# Mutating an antibody Fv against a DUF4176 protein

The target is a DUF4176 domain-containing protein from Coriobacteriales.

Target sequence: MLTTEQWLPLGSVVHLAGSDDLVTIFGYMQQDISTGLVWDYFGLVHPVGFTEPGNDIMFDRDSIDGVMYLGYQDFTWEHMNDLLRKTEPSYLEAKRDAAARASGDGVRTTGKRAR

Starting Fv, numbered sequentially along each chain: VH: QVQLPESGPRLVKPSETLSLTCSVSGESIISGNHIWTWIRQHPGKGLEWIGNIYTGGNPDYSPSLKTRLTISIDTSKNQFYLRLNSATAADTAVYYCARKGAWDQFFPWLGRAMDVWGQGTTVTVSS VL: DIVMTQSPLSLPVTPGEPASISCRSSQSLVVLEDLDALDWYLQKPGQSPQLLIYLASNRFSGVPDRFSGSGSGTYFTLKISRVEAEDVGVYYCMQGRRYPQTFGQGTKVEIK

Structure prediction before any mutation:
């Protein structure tokens, strides 16, 4: 189920489980270079948005417990979604490998924490 | 220009710890979104990836060395380190530090090519 | 671990001649169509390795256009259209598809 969940368009506004914040999605399949972990989405806190480097939130699709606004969809989005689905098998493998190597512990590979 | 000088003892006795420092000059170790890497090359042989470290201190290790290997980073000193315990003659090699940079990457998790290399330092493990 | 096998291991050349080096992986390096996690490095005599090609076919900044990379899946080729004296050294392929990253054995290119 989670691995086949649809990708949300850029500009979608979501609520994350266990957070008070709303987040606007601005990126996909991102690596947090401070940890090496790989995350489904990159976003910014609604309504403030970008303020400085490092003020982003990276999180997984399974952390989303509500969609407040669905971003703009056109044929270019459909092509982007196709690209995401085509790379997803190799992406999920890389994500699992990164999580396994991060066994230094305390760091969960699901959900997301504010940095 | 970015440079990655390696430093440390050139001679290590068997069973002791091989320790090396990579000093990053010409850029901040944290500012470029890079991954910092150790590679070695045994005499007359090819290149072997040892491991890398992310700026938050999480390492990736070669499985063949993992039980003896520690890679660490000190961002305030702009340095990262290699420690290899219980050294043997088989650890005699030229050791390189390298920077994993990324070009034209839509998907940053693809792995990164090593675009900057240190000059290398020879470490001999002998009595 | 993915095993990388280069051929030939030694390649004597005359300047001005073309050269071709192959690299084979024990598993597919495909991430996405036209994207394979395969890099090429050159180690000139007495020097550190330097990046030539990344993602199978992209020339790194400053690399002459006589160098080209091609291939996909499990088979890759580095070509030098006209070898120059400065191109001597050991060429390595490396896969970045899975940890641990692994290199080929190297191909020594030298003037005959």
């Amino acid at each position: 189920m989670l691995t086949t969940e649809q990708w949300l368009p850029l500009g979608s506004v979501v609520h994350l489980a266990g957070s008070d914040d709303l987040v606007t999605i601005f990126g996909y399949m991102q690596q947090d270079i401070s940890t090496g972990l790989v995350w489904d989405y990159f976003g910014l806190v609604h309504p403030v948005g970008f303020t400085e480097p490092g003020n982003d939130i990276m999180f997984d699709r399974d952390s989303i417990d509500g969609v407040m606004y669905l971003g703009y969809q056109d044929f270019t989005w459909e092509h982007m979604n196709d690209l995401l689905r085509k790379t997803e098998p190799s992406y999920l493998e890389a994500k699992r490998d990164a999580a396994a190597r991060a066994s230094g512990d305390g760091v969960r590979t699901t959900g997301k924490r504010a940095r | 220009q970015v440079q990655l000088p390696e430093s440390g003892p050139r001679l290590v006795k068997p069973s002791e710890t091989l320790s090396l420092t990579c000093s990053v000059s010409g850029e901040s170790i944290i500012s470029g979104n890079h991954i910092w890497t150790w590679i070695r090359q045994h005499p007359g042989k090819g290149l072997e990836w040892i491991g890398n470290i992310y700026t938050g201190g999480n390492p990736d290790y070669s499985p063949s060395l993992k039980t003896r290997l520690t890679i660490s980073i000190d961002t305030s000193k702009n340095q990262f380190y290699l420690r290899l315990n219980s050294a043997t003659a088989a650890d005699t090699a030229v050791y390189y530090c390298a920077r994993k940079g990324a070009w034209d990457q839509f998907f940053p998790w693809l792995g990164r090519a090593m675009d900057v290399w240190g000059q290398g330092t020879t470490v001999t493990v002998s009595s | 671990d993915i095993v990388m096998t280069q051929s030939p291991l030694s390649l004597p050349v005359t300047p001005g001649e073309p050269a071709s080096i192959s690299c084979r992986s024990s598993q597919s390096l495909v991430v996405l169509e036209d994207l394979d996690a395969l890099d090429w490095y050159l180690q000139k005599p007495g020097q550190s390795p330097q990046l030539l090609i990344y993602l199978a076919s992209n020339r790194f900044s400053g690399v002459p256009d006589r160098f080209s990379g091609s291939g996909s899946g499990t088979y890759f080729t580095l070509k030098i259209s006209r070898v120059e004296a400065e191109d001597v050294g050991v060429y390595y392929c490396m896969q970045g598809r899975r940890y641990p990253q692994t290199f080929g054995q190297g191909t020594k290119v030298e003037i005959k």

All structures and binding effects here come from computation, not experiment.

## 1. Heavy-chain W109->V / light-chain V31->S

Problem: Heavy-chain W109, in CDR-H3, rests against target M29, V38, S90, Y91 and A94 and hydrogen-bonds to M29's backbone. Light-chain V31 bonds through its backbone to target S90. Quick sanity check on W109->V / V31->S: predicted gain, loss, or wash?

Solution: A large loss. S31 keeps its bond, but V109 reaches only target M29, Q31 and V38. Valine is probably too small to span the site, though the two mutations aren't tested separately.

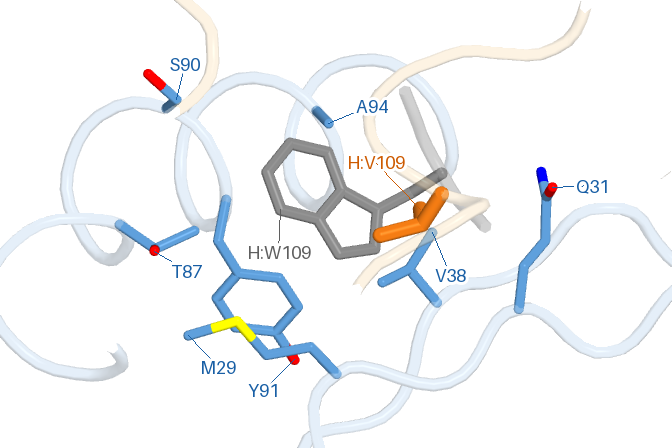
Heavy-chain W109->V near target M29, V38 and Y91, with the old side chain gray, the new one orange and target residues blue. Dashes in these pictures mark polar contacts in a single prediction; the discussion ignores those that don't recur across predictions.

## 2. Heavy-chain T55->G / P59->Q

Problem: In CDR-H2, T55 shares a backbone hydrogen bond with target I33, while P59 makes no lasting contact. Is predicted binding gained or reduced with T55->G / P59->Q?

Solution: Reduced. G55 loses the bond and only grazes target I33 and S34, and Q59 finds no partner. Trading threonine and proline for more flexible residues may loosen the loop.

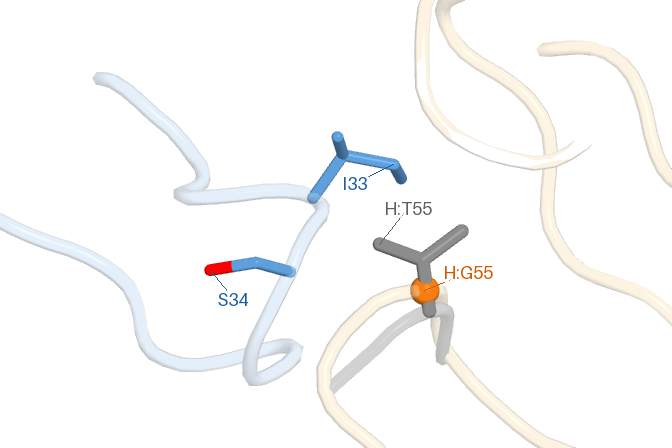
Heavy-chain T55->G beside target I33 and S34.

## 3. Heavy-chain F106->L / light-chain L32->Y

Problem: Heavy-chain F106 lies against target M80 and L83, and light-chain L32 against target L83, K86 and T87. How would F106->L / L32->Y change the modelled interaction?

Solution: It likely wouldn't change much. L106 hardly reaches M80 and L83, while Y32 keeps L83 and T87. A new salt bridge from light-chain E33 to target K86 may offset the lost packing.

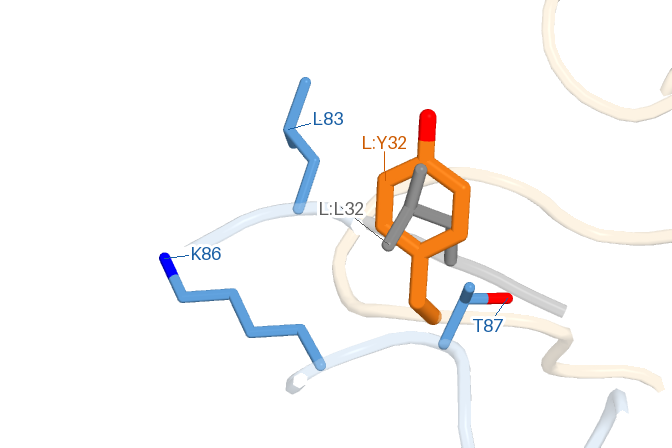
Light-chain L32->Y beside target L83, K86 and T87.

## 4. Heavy-chain R112->F

Problem: R112, in CDR-H3, only brushes target Q31 and I33. What change in predicted affinity results from R112->F?

Solution: Predicted affinity falls. F112 packs against both residues, but heavy-chain T55 loses its backbone bond to target I33, and light-chain L32 loses target K86. The ring may gain its contacts by displacing more useful ones.

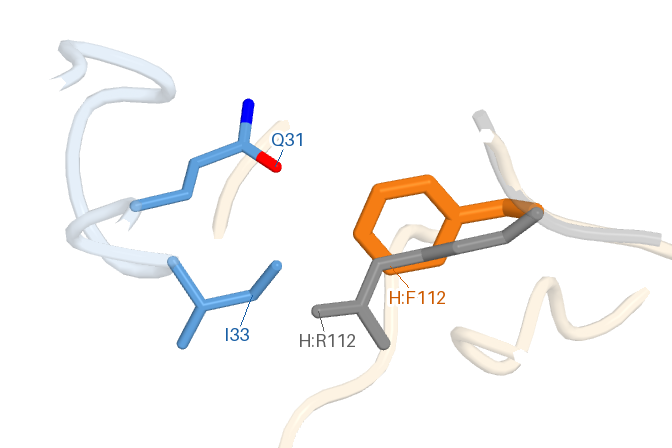
Heavy-chain R112->F beside target Q31 and I33.

## 5. Heavy-chain Y54->L

Problem: Y54, in CDR-H2, lies along target I33, S34, T35 and G36. Could you tell me whether Y54->L improves predicted affinity?

Solution: No, it drops sharply, and the mutant cannot be placed reliably on the target. Branched leucine probably cannot replace the broad, flat face that tyrosine offers this loop.

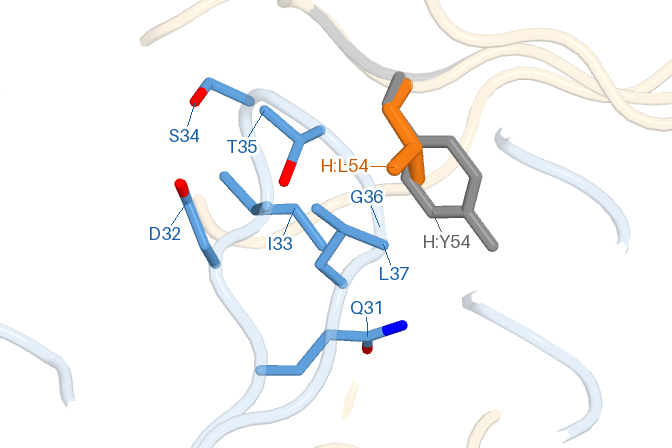
Heavy-chain Y54->L, overlaid on the earlier design's pose, near target I33 to G36.

## 6. Heavy-chain G56->Y / light-chain R98->S

Problem: Heavy-chain G56 makes a backbone-to-backbone hydrogen bond with target S34, and light-chain R98 forms a salt bridge with target E93. Is G56->Y / R98->S a predicted gain, loss, or wash?

Solution: A large loss, with no trustworthy binding mode. Tyrosine may crowd the close backbone approach, and serine cannot supply arginine's charge. Either could be responsible.

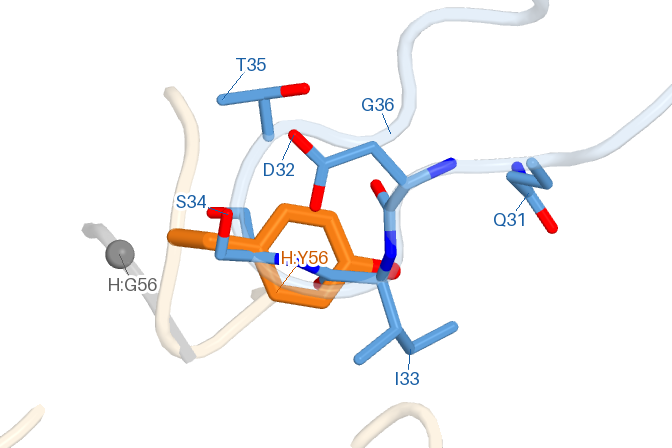
Heavy-chain G56->Y, overlaid on the earlier design's pose, near target I33, S34 and T35.

## 7. Heavy-chain N33->W / Y54->H

Problem: N33, in CDR-H1, touches target I33, and Y54 covers target I33 to G36. Is computed binding gained or reduced with N33->W / Y54->H?

Solution: Greatly reduced, and the mutant's placement is uncertain. Histidine is aromatic but smaller and more polar than tyrosine, so it may cover the loop poorly. The bulky tryptophan could also interfere.

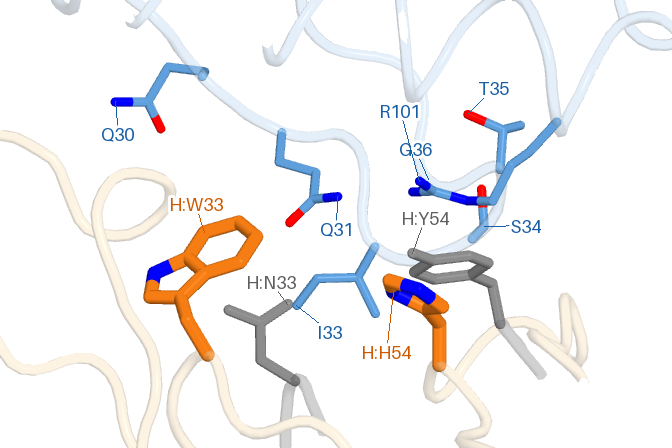
Heavy-chain N33->W / Y54->H near target I33, S34, T35 and G36.

## 8. Heavy-chain Y54->T

Problem: Y54 presents a ring and a hydroxyl beside target I33 to G36. How would Y54->T change the predicted interaction?

Solution: It would weaken it greatly, leaving no dependable bound structure. Threonine has a hydroxyl too, but presumably lacks the reach and surface area needed here.

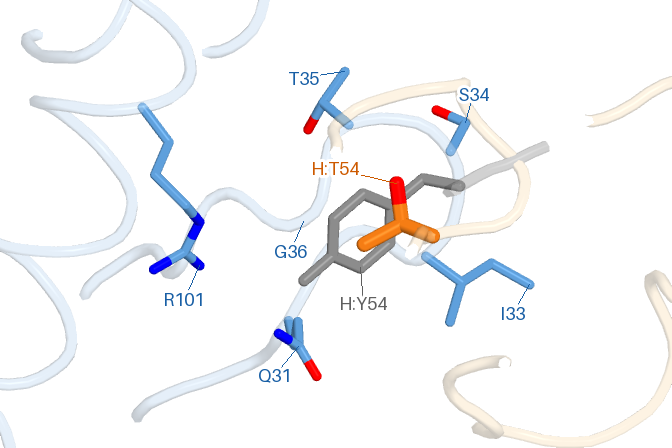
Heavy-chain Y54->T near target I33, S34, T35 and G36.

## 9. Heavy-chain G56->K

Problem: G56 has no side chain and meets target S34 backbone to backbone. How does predicted affinity respond to G56->K?

Solution: It falls. K56 keeps the bond and packs against target S34 and T35. However, heavy-chain Y54 loses target I33, and heavy-chain T55 switches its backbone bond from I33 to S34. Making room for a side chain seems to shift CDR-H2 along the target loop.

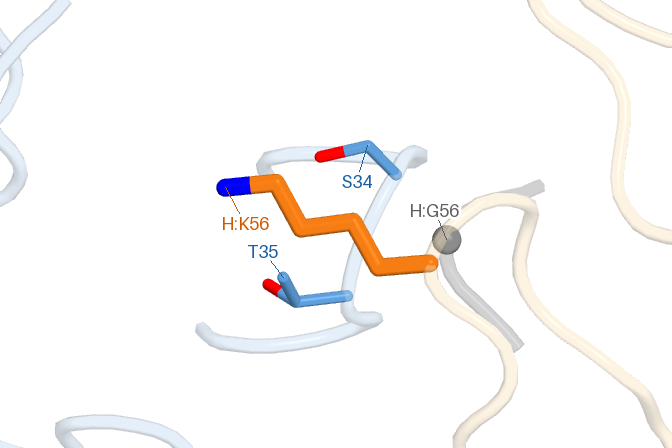
Heavy-chain G56->K beside target S34 and T35.

## 10. Heavy-chain I35->D / Y54->K

Problem: I35, in CDR-H1, and Y54 both contact target I33, with Y54 extending to G36. Would you say I35->D / Y54->K improves predicted affinity?

Solution: No, it drops steeply, and no convincing complex emerges. Two charges beside a greasy isoleucine are probably costly, and losing the tyrosine could be enough by itself.

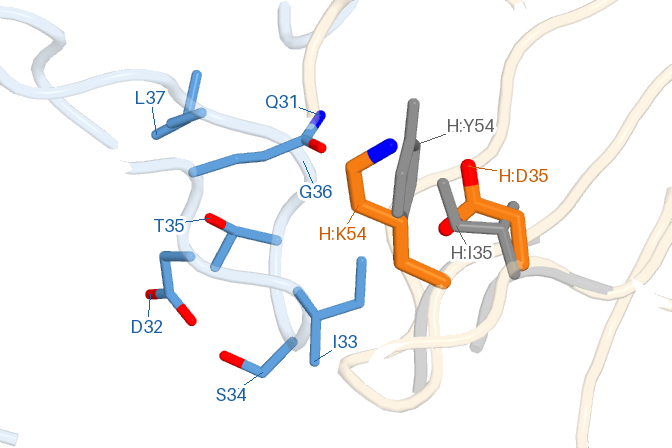
Heavy-chain I35->D / Y54->K, overlaid on the earlier design's pose, near target I33 to G36.

## 11. Heavy-chain P108->N

Problem: P108, in CDR-H3, only skims target M29, Q30 and Q31. Quick check on P108->N: predicted gain, loss, or wash?

Solution: Gain. N108 packs against target Q30 and Q31 and hydrogen-bonds to Q31's backbone. Its amide likely suits this polar strand, where proline has no hydrogen to donate. This mutant becomes the best design so far.

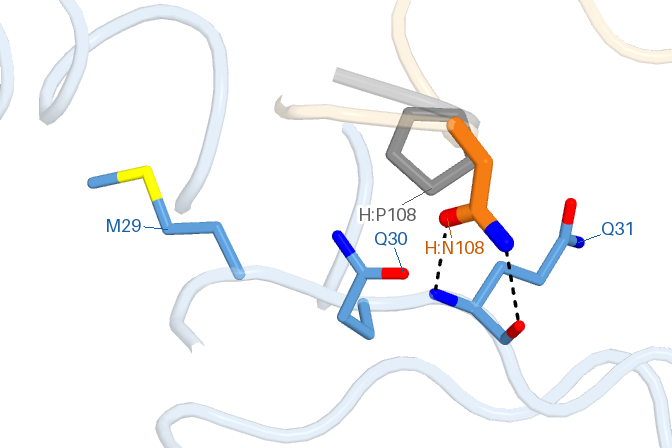
Heavy-chain P108->N beside target M29, Q30 and Q31.

## 12. Heavy-chain F107->L

Problem: With N108 in place, neighboring F107 leans on target L83 and T87. Is predicted binding gained or reduced with F107->L?

Solution: Neither; it's about the same. L107 makes no consistent contact, and heavy-chain W109 loses its bond to target M29. Heavy-chain R112 gains a hydrogen bond to target Q31, which may compensate. The best design so far keeps F107.

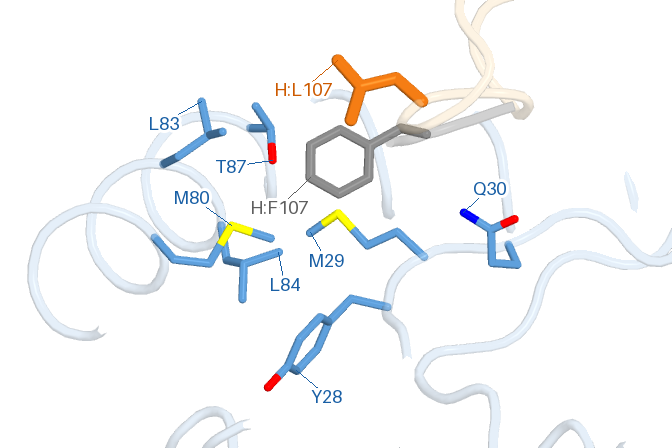
Heavy-chain F107->L near target M29, L83 and T87.

## 13. Heavy-chain D60->E / W109->F

Problem: D60, in CDR-H2, forms a salt bridge with target R101. W109 now contacts target M29, V38, T87, S90, Y91 and A94 and bonds to M29's backbone. How would D60->E / W109->F change the modelled interaction?

Solution: It would strengthen it. E60 keeps the salt bridge, and F109 keeps the packing without the hydrogen bond. Heavy-chain R112 gains a bond to target Q31, while heavy-chain N58 loses one to target T35. A more compact ring or a longer acid may fit better, but the contacts don't say which. Both mutations join N108 in the best design so far.

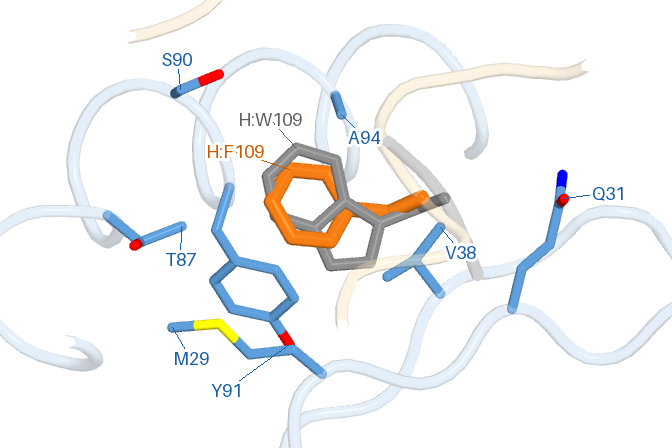
Heavy-chain W109->F among target M29, V38, T87, S90, Y91 and A94.

## 14. Heavy-chain F107->W / F109->R

Problem: F107 here touches target M29, L83 and T87, and F109 fills the site around target M29, V38 and Y91. What happens to predicted affinity with F107->W / F109->R?

Solution: It falls sharply, and the mutant has no reliable placement. Arginine probably pays heavily for bringing charge into a largely nonpolar site, and tryptophan may add crowding.

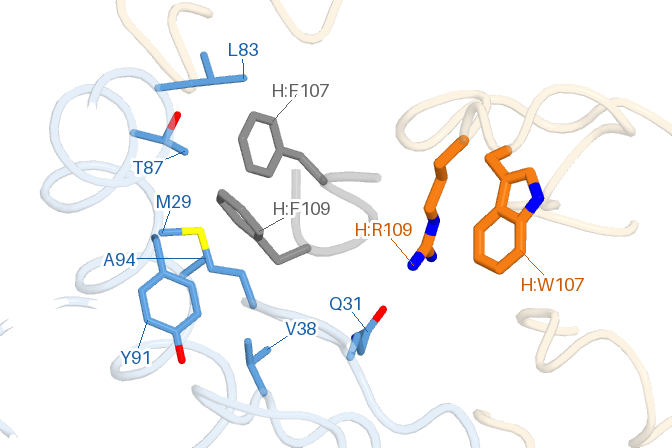
Heavy-chain F107->W / F109->R, overlaid on the earlier design's pose, near target M29, V38, L83 and Y91.

## What this target wants

The best design overall is mutant 13, carrying heavy-chain D60->E / P108->N / W109->F. It is predicted to bind far better than the start, with a confidently modelled interface.

Final sequence: VH: QVQLPESGPRLVKPSETLSLTCSVSGESIISGNHIWTWIRQHPGKGLEWIGNIYTGGNPEYSPSLKTRLTISIDTSKNQFYLRLNSATAADTAVYYCARKGAWDQFFNFLGRAMDVWGQGTTVTVSS VL: DIVMTQSPLSLPVTPGEPASISCRSSQSLVVLEDLDALDWYLQKPGQSPQLLIYLASNRFSGVPDRFSGSGSGTYFTLKISRVEAEDVGVYYCMQGRRYPQTFGQGTKVEIK

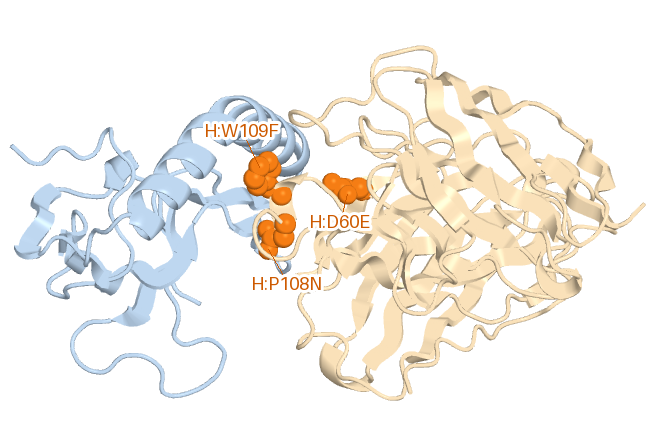
The final complex, with the target pale blue, the binder pale orange and side chains that differ from the start as orange spheres.

Along target I33 to G36, the predictions favor heavy-chain Y54, with T55 and G56 pairing backbone to backbone. Every mutant that replaces Y54 fares far worse.

In heavy-chain CDR-H3, they favor an aromatic ring at 109 against target M29, V38 and Y91, with phenylalanine in the best design. Target Q30 and Q31 appear to prefer hydrogen-bonding partners, supplied by N108 and R112. Positions 106 and 107 tolerate leucine in separate mutants.

The best design also matches charges: heavy-chain E60 with target R101, light-chain E33 with target K86, and light-chain R97 and R98 with target E93.

On the heavy chain, the predictions argue against replacing Y54, loosening CDR-H2, adding bulk at 56, putting phenylalanine at 112, or placing a small or charged residue at 109.